A helical minibinder against an ArnR1-like winged helix-turn-helix protein

The starting design was an 83-residue minibinder that laid its first and third helices against a largely helical face of its target, an ArnR1-like winged helix-turn-helix domain-containing protein from a Nitrososphaerota archaeon. All structures and binding effects described here were computed, not measured.

Target sequence: MNESTNRGDAIIKILQAANVIGGLTLAKIGEKVHLITASQQLKEYLSSLEKNGLIAFQKGEQVYRTTYKGMHFLQTYNHTIELIAMVEKEHGSYCDAS

Starting binder sequence: MSEEEIRRRIISRENARKIRELNSMLFELIANSNKADKKEVKSLKKSIDKLAKKLSKSSSKEERELGRALRRMRDAIDEVFFS

Predicted complex (target, then binder):
Amino acid sequence: MNESTNRGDAIIKILQAANVIGGLTLAKIGEKVHLITASQQLKEYLSSLEKNGLIAFQKGEQVYRTTYKGMHFLQTYNHTIELIAMVEKEHGSYCDAS
Amino acid sequence: MSEEEIRRRIISRENARKIRELNSMLFELIANSNKADKKEVKSLKKSIDKLAKKLSKSSSKEERELGRALRRMRDAIDEVFFS
Repeated sequence: MNESTNRGDAIIKILQAANVIGGLTLAKIGEKVHLITASQQLKEYLSSLEKNGLIAFQKGEQVYRTTYKGMHFLQTYNHTIELIAMVEKEHGSYCDAS
Repeated sequence: MSEEEIRRRIISRENARKIRELNSMLFELIANSNKADKKEVKSLKKSIDKLAKKLSKSSSKEERELGRALRRMRDAIDEVFFS
């Protein structure tokens, strides 16, 4: 079912959550993406995102903040998903009088 | 008649499936803690570009817009992996 977290969903949610002024701590990100009890997996995602330049760790405040590159990737991905839904709706549309 | 509409639905669903598969491959590359294999990234970019070119020729405005969005995604992938 939905027992296993989709990697794409987790990555997108992490980037969305950390895209705030001041960033977020590991704990706060875990709360927002529902990985509080899976902190090792969250750390692995954050490490990979940091290596790819999509998120940055700010040592002084111990927070992660989505980079400009990460924000651009997130915006491009979200736009693509919206267009996929529109394409599927256009060709699968039915009459809706409401 | 409805035959052409049925064909468009089949094609649209297959394109959506392909895009979702490409997204899955992308996130596997992003989530991998090891350096992504540049051959795999280039293969992904070629697949995205091929589909984007196909969509840009569609009679559907929405599919043409999707094709442009895929090219932006290809460019974002370059920035992530080759900047």

On helix 1, binder F27 and I30 covered a hydrophobic patch formed by target G8, I11, I12, L54, F73 and Y77. Salt bridges joined binder E28 to target R7 and binder R20 to target E88. Helix 3 followed the target's long C-terminal helix, with binder L66 against target L83 and I84, and binder V80 against target N52 and K69. Each mutant was made from the running best, initially this design, and compared with it.

N32L, at the end of binder helix 1, gave a large predicted loss. The asparagine had only grazed target S48, and the leucine found no steady partner, so the contacts did not explain the size of the effect.

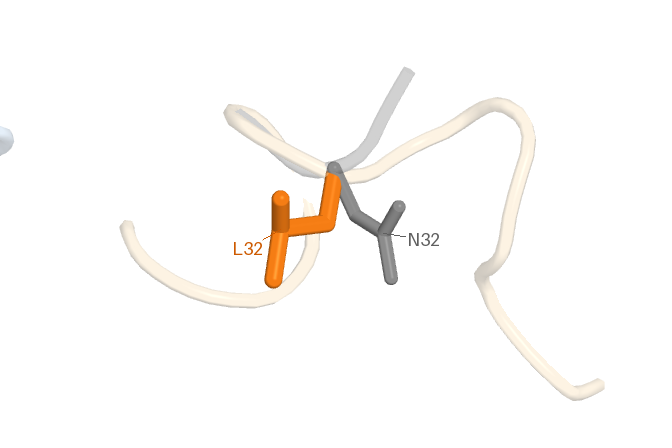
N32L, with the old side chain gray and the new one orange; target residues, blue in the close-ups, are too distant to appear here. Here and below, any dashes link polar atoms that lie close in one sampled model; some don't hold up in repeat predictions, and the text doesn't count them.

With E62F in helix 3, computed binding was essentially unchanged. The glutamate had sat near the like charge of target E90, whereas the phenylalanine lay against target L83 and V87. Binder R9 gained a salt bridge to target E90, but binder R9 and S12 both lost contacts with target H91, so the changes may have cancelled.

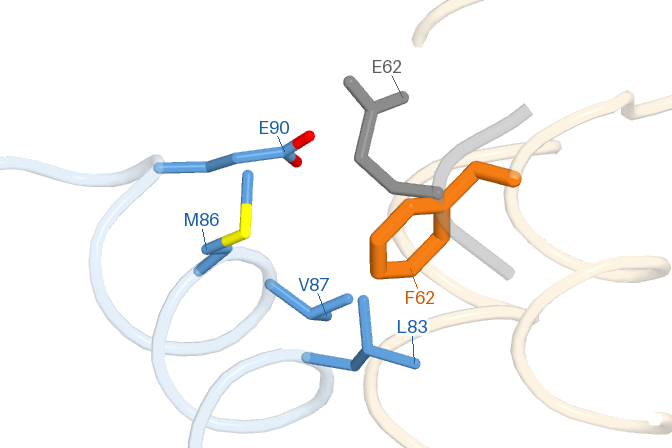
E62F with target L83, M86, V87 and E90.

Predicted affinity fell sharply with E5D+A16D+I30T, all in helix 1, and the mutant could not be placed reliably on the target. Binder E5 had made no lasting contact, A16 had rested on target E88, and I30 on target I11, L54 and F73. An acid beside a glutamate and a hydroxyl in a hydrophobic patch were both plausible causes, but their effects could not be separated.

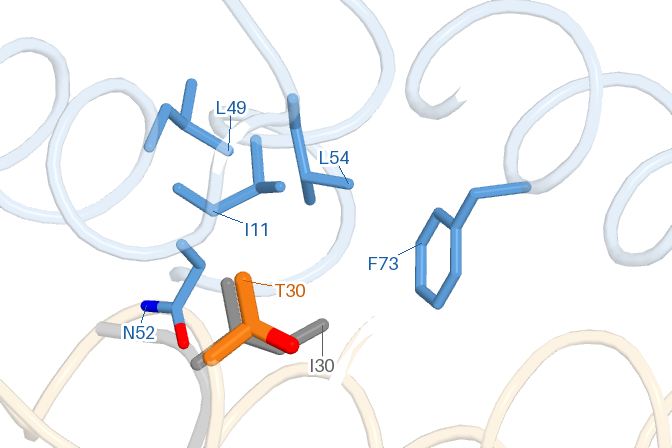
I30T with target I11, L49, N52, L54 and F73.

S33G, in the loop after helix 1, brought a predicted gain. Serine had brushed target S48 and K51, and glycine added only a light touch on target N52, while binder E79 lost its packing against target K69. These contacts offered little explanation, although glycine's backbone freedom may have eased the turn out of the helix. This mutant became the running best.

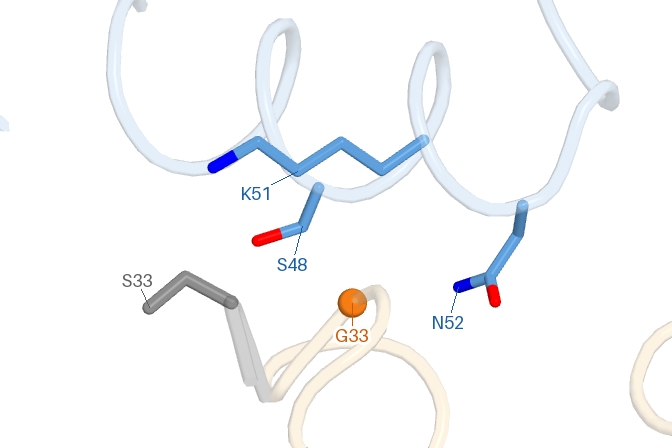
S33G with target S48, K51 and N52.

For F27W+E28I+L70M, computed binding went down steeply. Tryptophan reached the same target residues as phenylalanine, and binder position 70 in helix 3 remained at the fringe of target T80. Isoleucine at 28 gave up both the packing and the salt bridge with target R7. That was the most visible damage, though a poor fit of the larger ring could also have contributed.

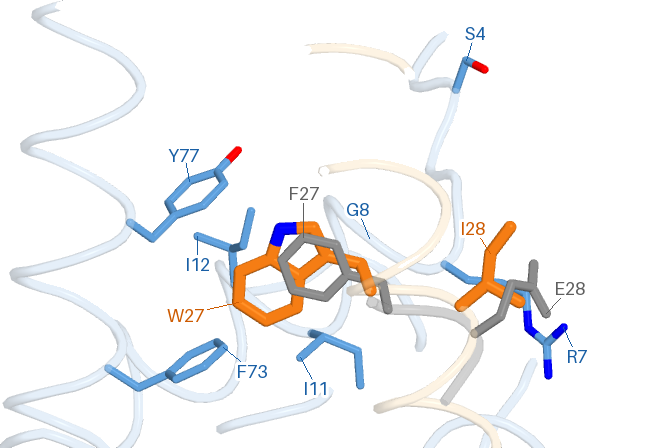
F27W and E28I with target S4, R7, G8, I11, I12, F73 and Y77.

A76V in helix 3 left predicted affinity about level. Alanine had scarcely reached target T76, while valine nestled against target H72, F73 and T76. The added packing brought no clear benefit, and the substitution was not kept.

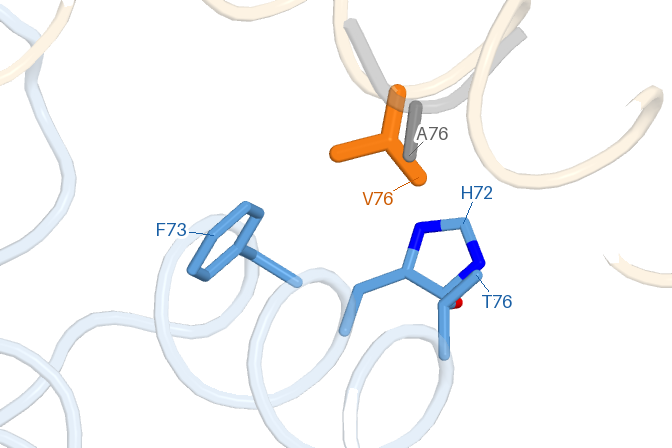
A76V with target H72, F73 and T76.

A large predicted loss followed E65F, also in helix 3. The glutamate had leaned on target L83, presumably through its methylene groups, but the ring made no stable contact. Binder E63 also came away from target V87, and binder S83 lost its hydrogen bond to target K69, suggesting a disturbance along the helix.

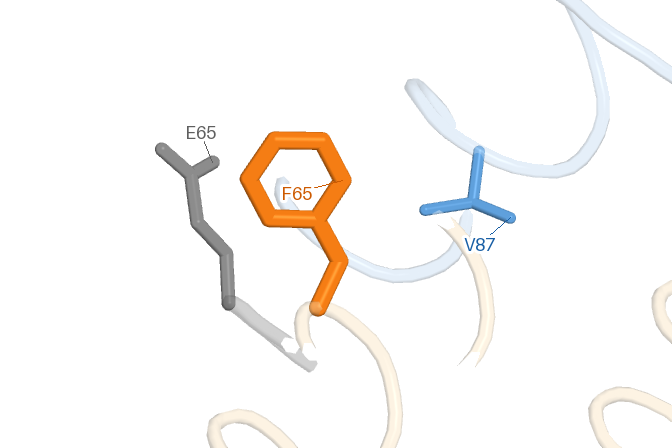
E65F with target V87, the old binder laid onto the new pose.

Computed binding went down with F27K in helix 1. Lysine still lay along target G8, I12 and Y77, and it added a salt bridge to target D9 and a hydrogen bond to Y77. It missed target I11 and F73, however, and the new polar bonds apparently did not repay the hydrophobic burial that the ring had provided.

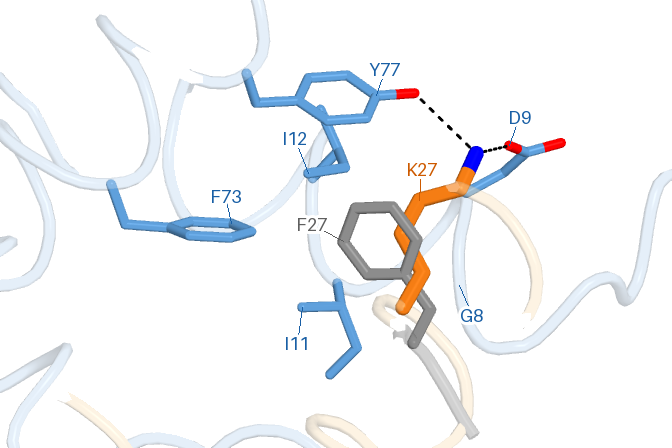
F27K with target G8, D9, I11, I12, F73 and Y77.

R13K+F27G+F81V produced a large predicted loss and left no trustworthy model of the complex. Binder R13 and F81 had been peripheral, near target S93 and N52 respectively. Stripping the F27 ring from the hydrophobic patch was the likeliest cause, in keeping with F27K, though this mutant did not isolate it.

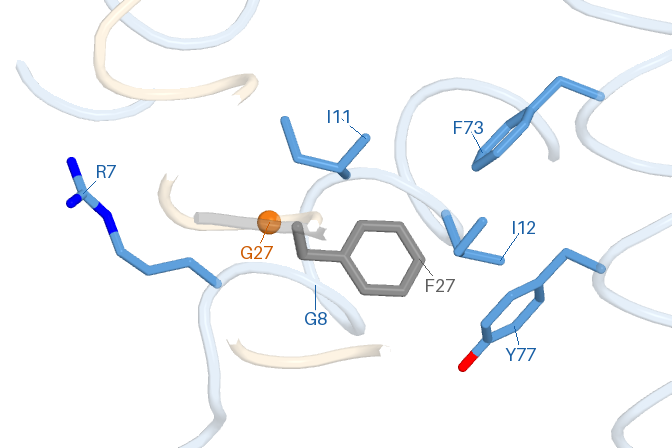
F27G with target R7, G8, I11, I12, F73 and Y77.

With E62W+A69H+E79D, all in helix 3, predicted affinity fell far below that of the running best. Tryptophan replaced a like-charge pairing with packing against target L83, M86, V87 and E90. Histidine pressed on target T76, H79, T80 and L83, which alanine had only skimmed, and formed hydrogen bonds there. Binder residue 79, previously in loose contact, made a backbone hydrogen bond to target K69. Meanwhile binder L66 lost target I84 and V87, and binder M73 lost target Y77. The added bulk may have propped the helices apart at the expense of existing hydrophobic contacts.

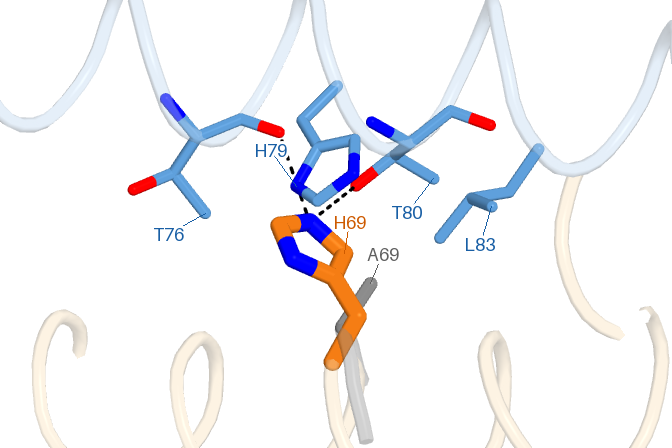
A69H with target T76, H79, T80 and L83.

Predicted affinity rose with V80I, near the end of helix 3. In the running best, valine had packed only against target N52, whereas isoleucine also reached target L54 and F73. Binder M73 gained contact with target F73 as well. The extra carbon appeared to fill space at the edge of the hydrophobic patch, and V80I was carried forward with S33G.

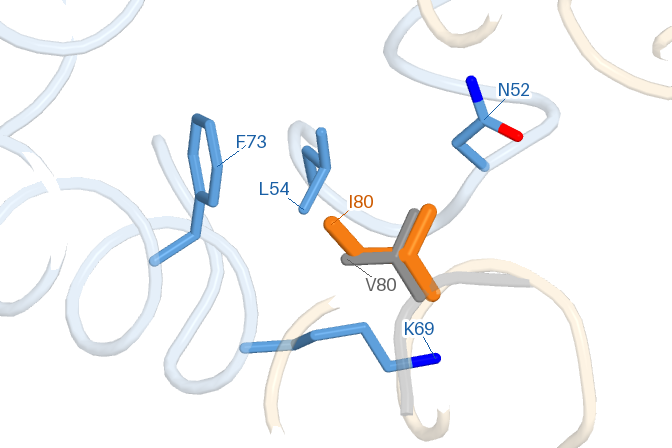
V80I with target N52, L54, K69 and F73.

R13N+A16I+E63R made no appreciable difference to computed binding. Binder position 13 stayed clear of the target, isoleucine at 16 added target I84 and V87 to alanine's contact with E88, and arginine at 63 kept target V87 while pairing with target E90. Binder N23 lost target Y77 and binder E28 lost target S4, which perhaps offset these additions. The running best was retained.

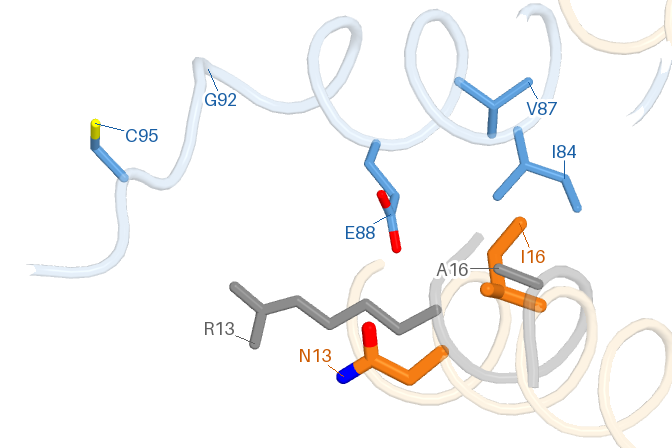
A16I and R13N with target I84, V87, E88, G92 and C95.

E5K+N32G+I80T led to a heavy predicted loss. Binder position 5 remained away from the target, and position 32 still only grazed target S48. Threonine at 80 kept target L54 but lost N52 and F73, as might be expected of a smaller, more polar side chain. Helix 1 contacts also shifted, with binder A31 taking over target I11 from binder I30, so the glycine may have shared responsibility.

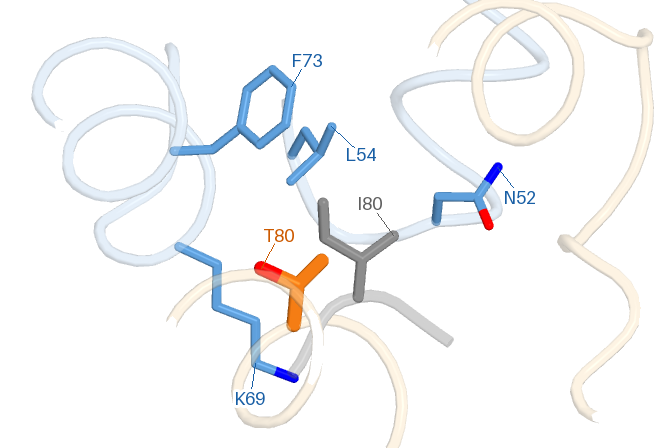
I80T with target N52, L54, K69 and F73.

A76V, now in the binder carrying I80, again left computed binding about the same. Where alanine had no steady contact, valine met target H72, F73 and T76, while the hydrogen bond from binder S83 to target K69 disappeared. The position seemed to accept either small side chain, and alanine stayed.

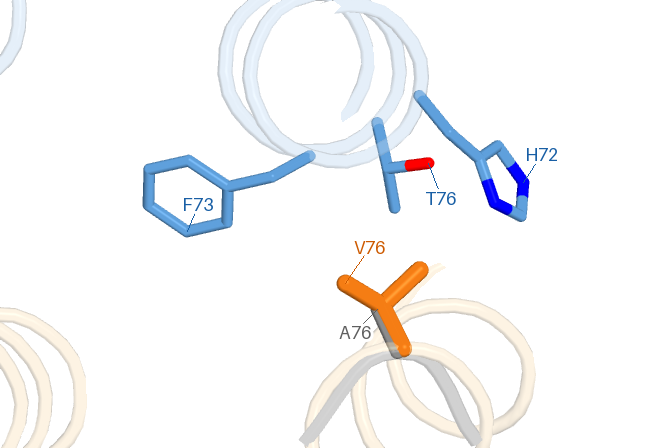
A76V with target H72, F73 and T76.

I30V in helix 1 sent computed binding far down. The backbone hydrogen bond to target N52 survived, but the shorter side chain no longer reached target I11 or F73. Binder N23, M73 and S83 also lost their respective contacts with target Y77, F73 and K69. Since only a methyl group had been removed, the patch seemed to demand reach as well as hydrophobicity, both of which the earlier threonine would have lacked.

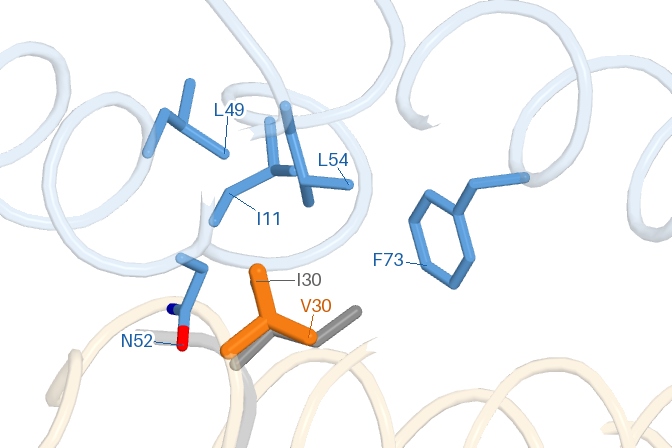
I30V with target I11, L49, N52, L54 and F73.

E5Y+G33L+I80W caused a large predicted loss, with no dependable binding orientation. Binder E5 had been outside the interface, G33 at its margin, and I80 against target N52, L54 and F73. Tryptophan may have been too large for that space, or leucine may have strained the loop, but neither idea could be checked against new contacts.

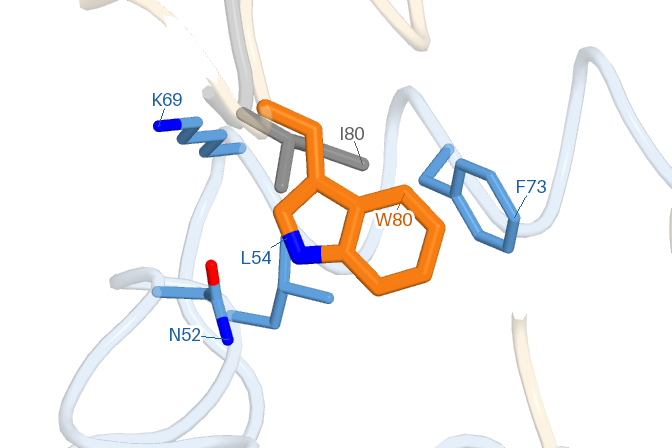
I80W with target N52, L54, K69 and F73.

Computed binding went up with N23W+E65Q+L66F. On helix 1, asparagine had touched only target Y77, whereas tryptophan spread across target F73, T76, Y77 and T80. On helix 3, glutamine preserved the contact with target L83, and phenylalanine kept target L83 and I84 while adding V87. Binder A16 and R20 also settled against target I84, although A16 left target E88 and binder E63 left target V87. Broader aromatic coverage of the target's long helix was a reasonable explanation, but no single substitution could be credited. All three were kept.

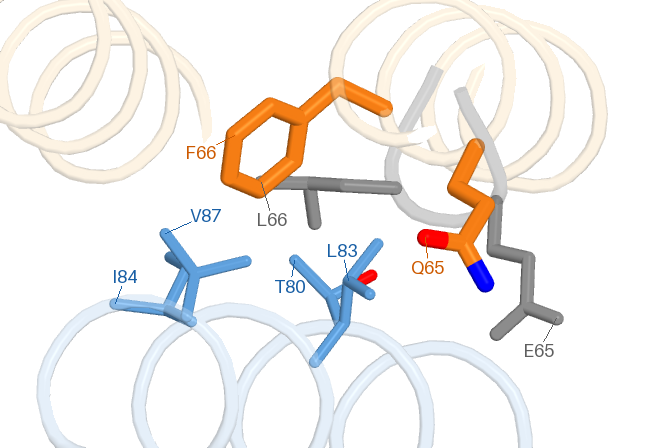
L66F and E65Q with target T80, L83, I84 and V87.

That mutant was the best design overall. It differed from the start by N23W+S33G+E65Q+L66F+V80I and showed a large predicted gain over it, with a confidently modelled interface.

Final binder sequence: MSEEEIRRRIISRENARKIRELWSMLFELIANGNKADKKEVKSLKKSIDKLAKKLSKSSSKEERQFGRALRRMRDAIDEIFFS

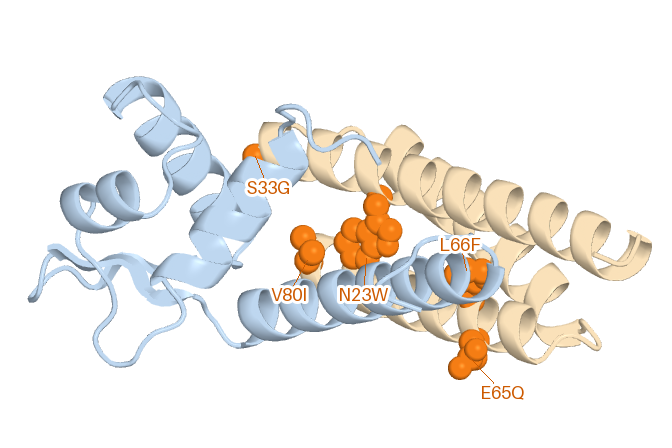
The final complex, with the target pale blue, the binder pale orange and the side chains that differ from the start as orange spheres.

The predictions favored a binder that surrounded target F73 and its neighbours with closely fitted hydrophobic side chains: phenylalanine at binder position 27 and isoleucines at 30 and 80, supported by L26. Along the target's long helix, they favored binder W23 and F66 together with a flexible glutamine at 65, a combination tested only as a set. Glycine suited loop position 33, and the best design retained binder N32 and the salt bridges from binder E28 to target R7 and binder R20 to target E88.

The predictions argued against shortening either isoleucine, putting lysine at binder position 27, leucine at 32 or phenylalanine at 65. Less certainly, because other substitutions came with them, they disfavored bulky rings at 69 and 80 and removal of the acid at 28. Extra hydrophobic packing from position 62 or 76 alone brought no clear predicted gain, so the favored course was to keep the central patch covered and extend it with side chains sized to the available space.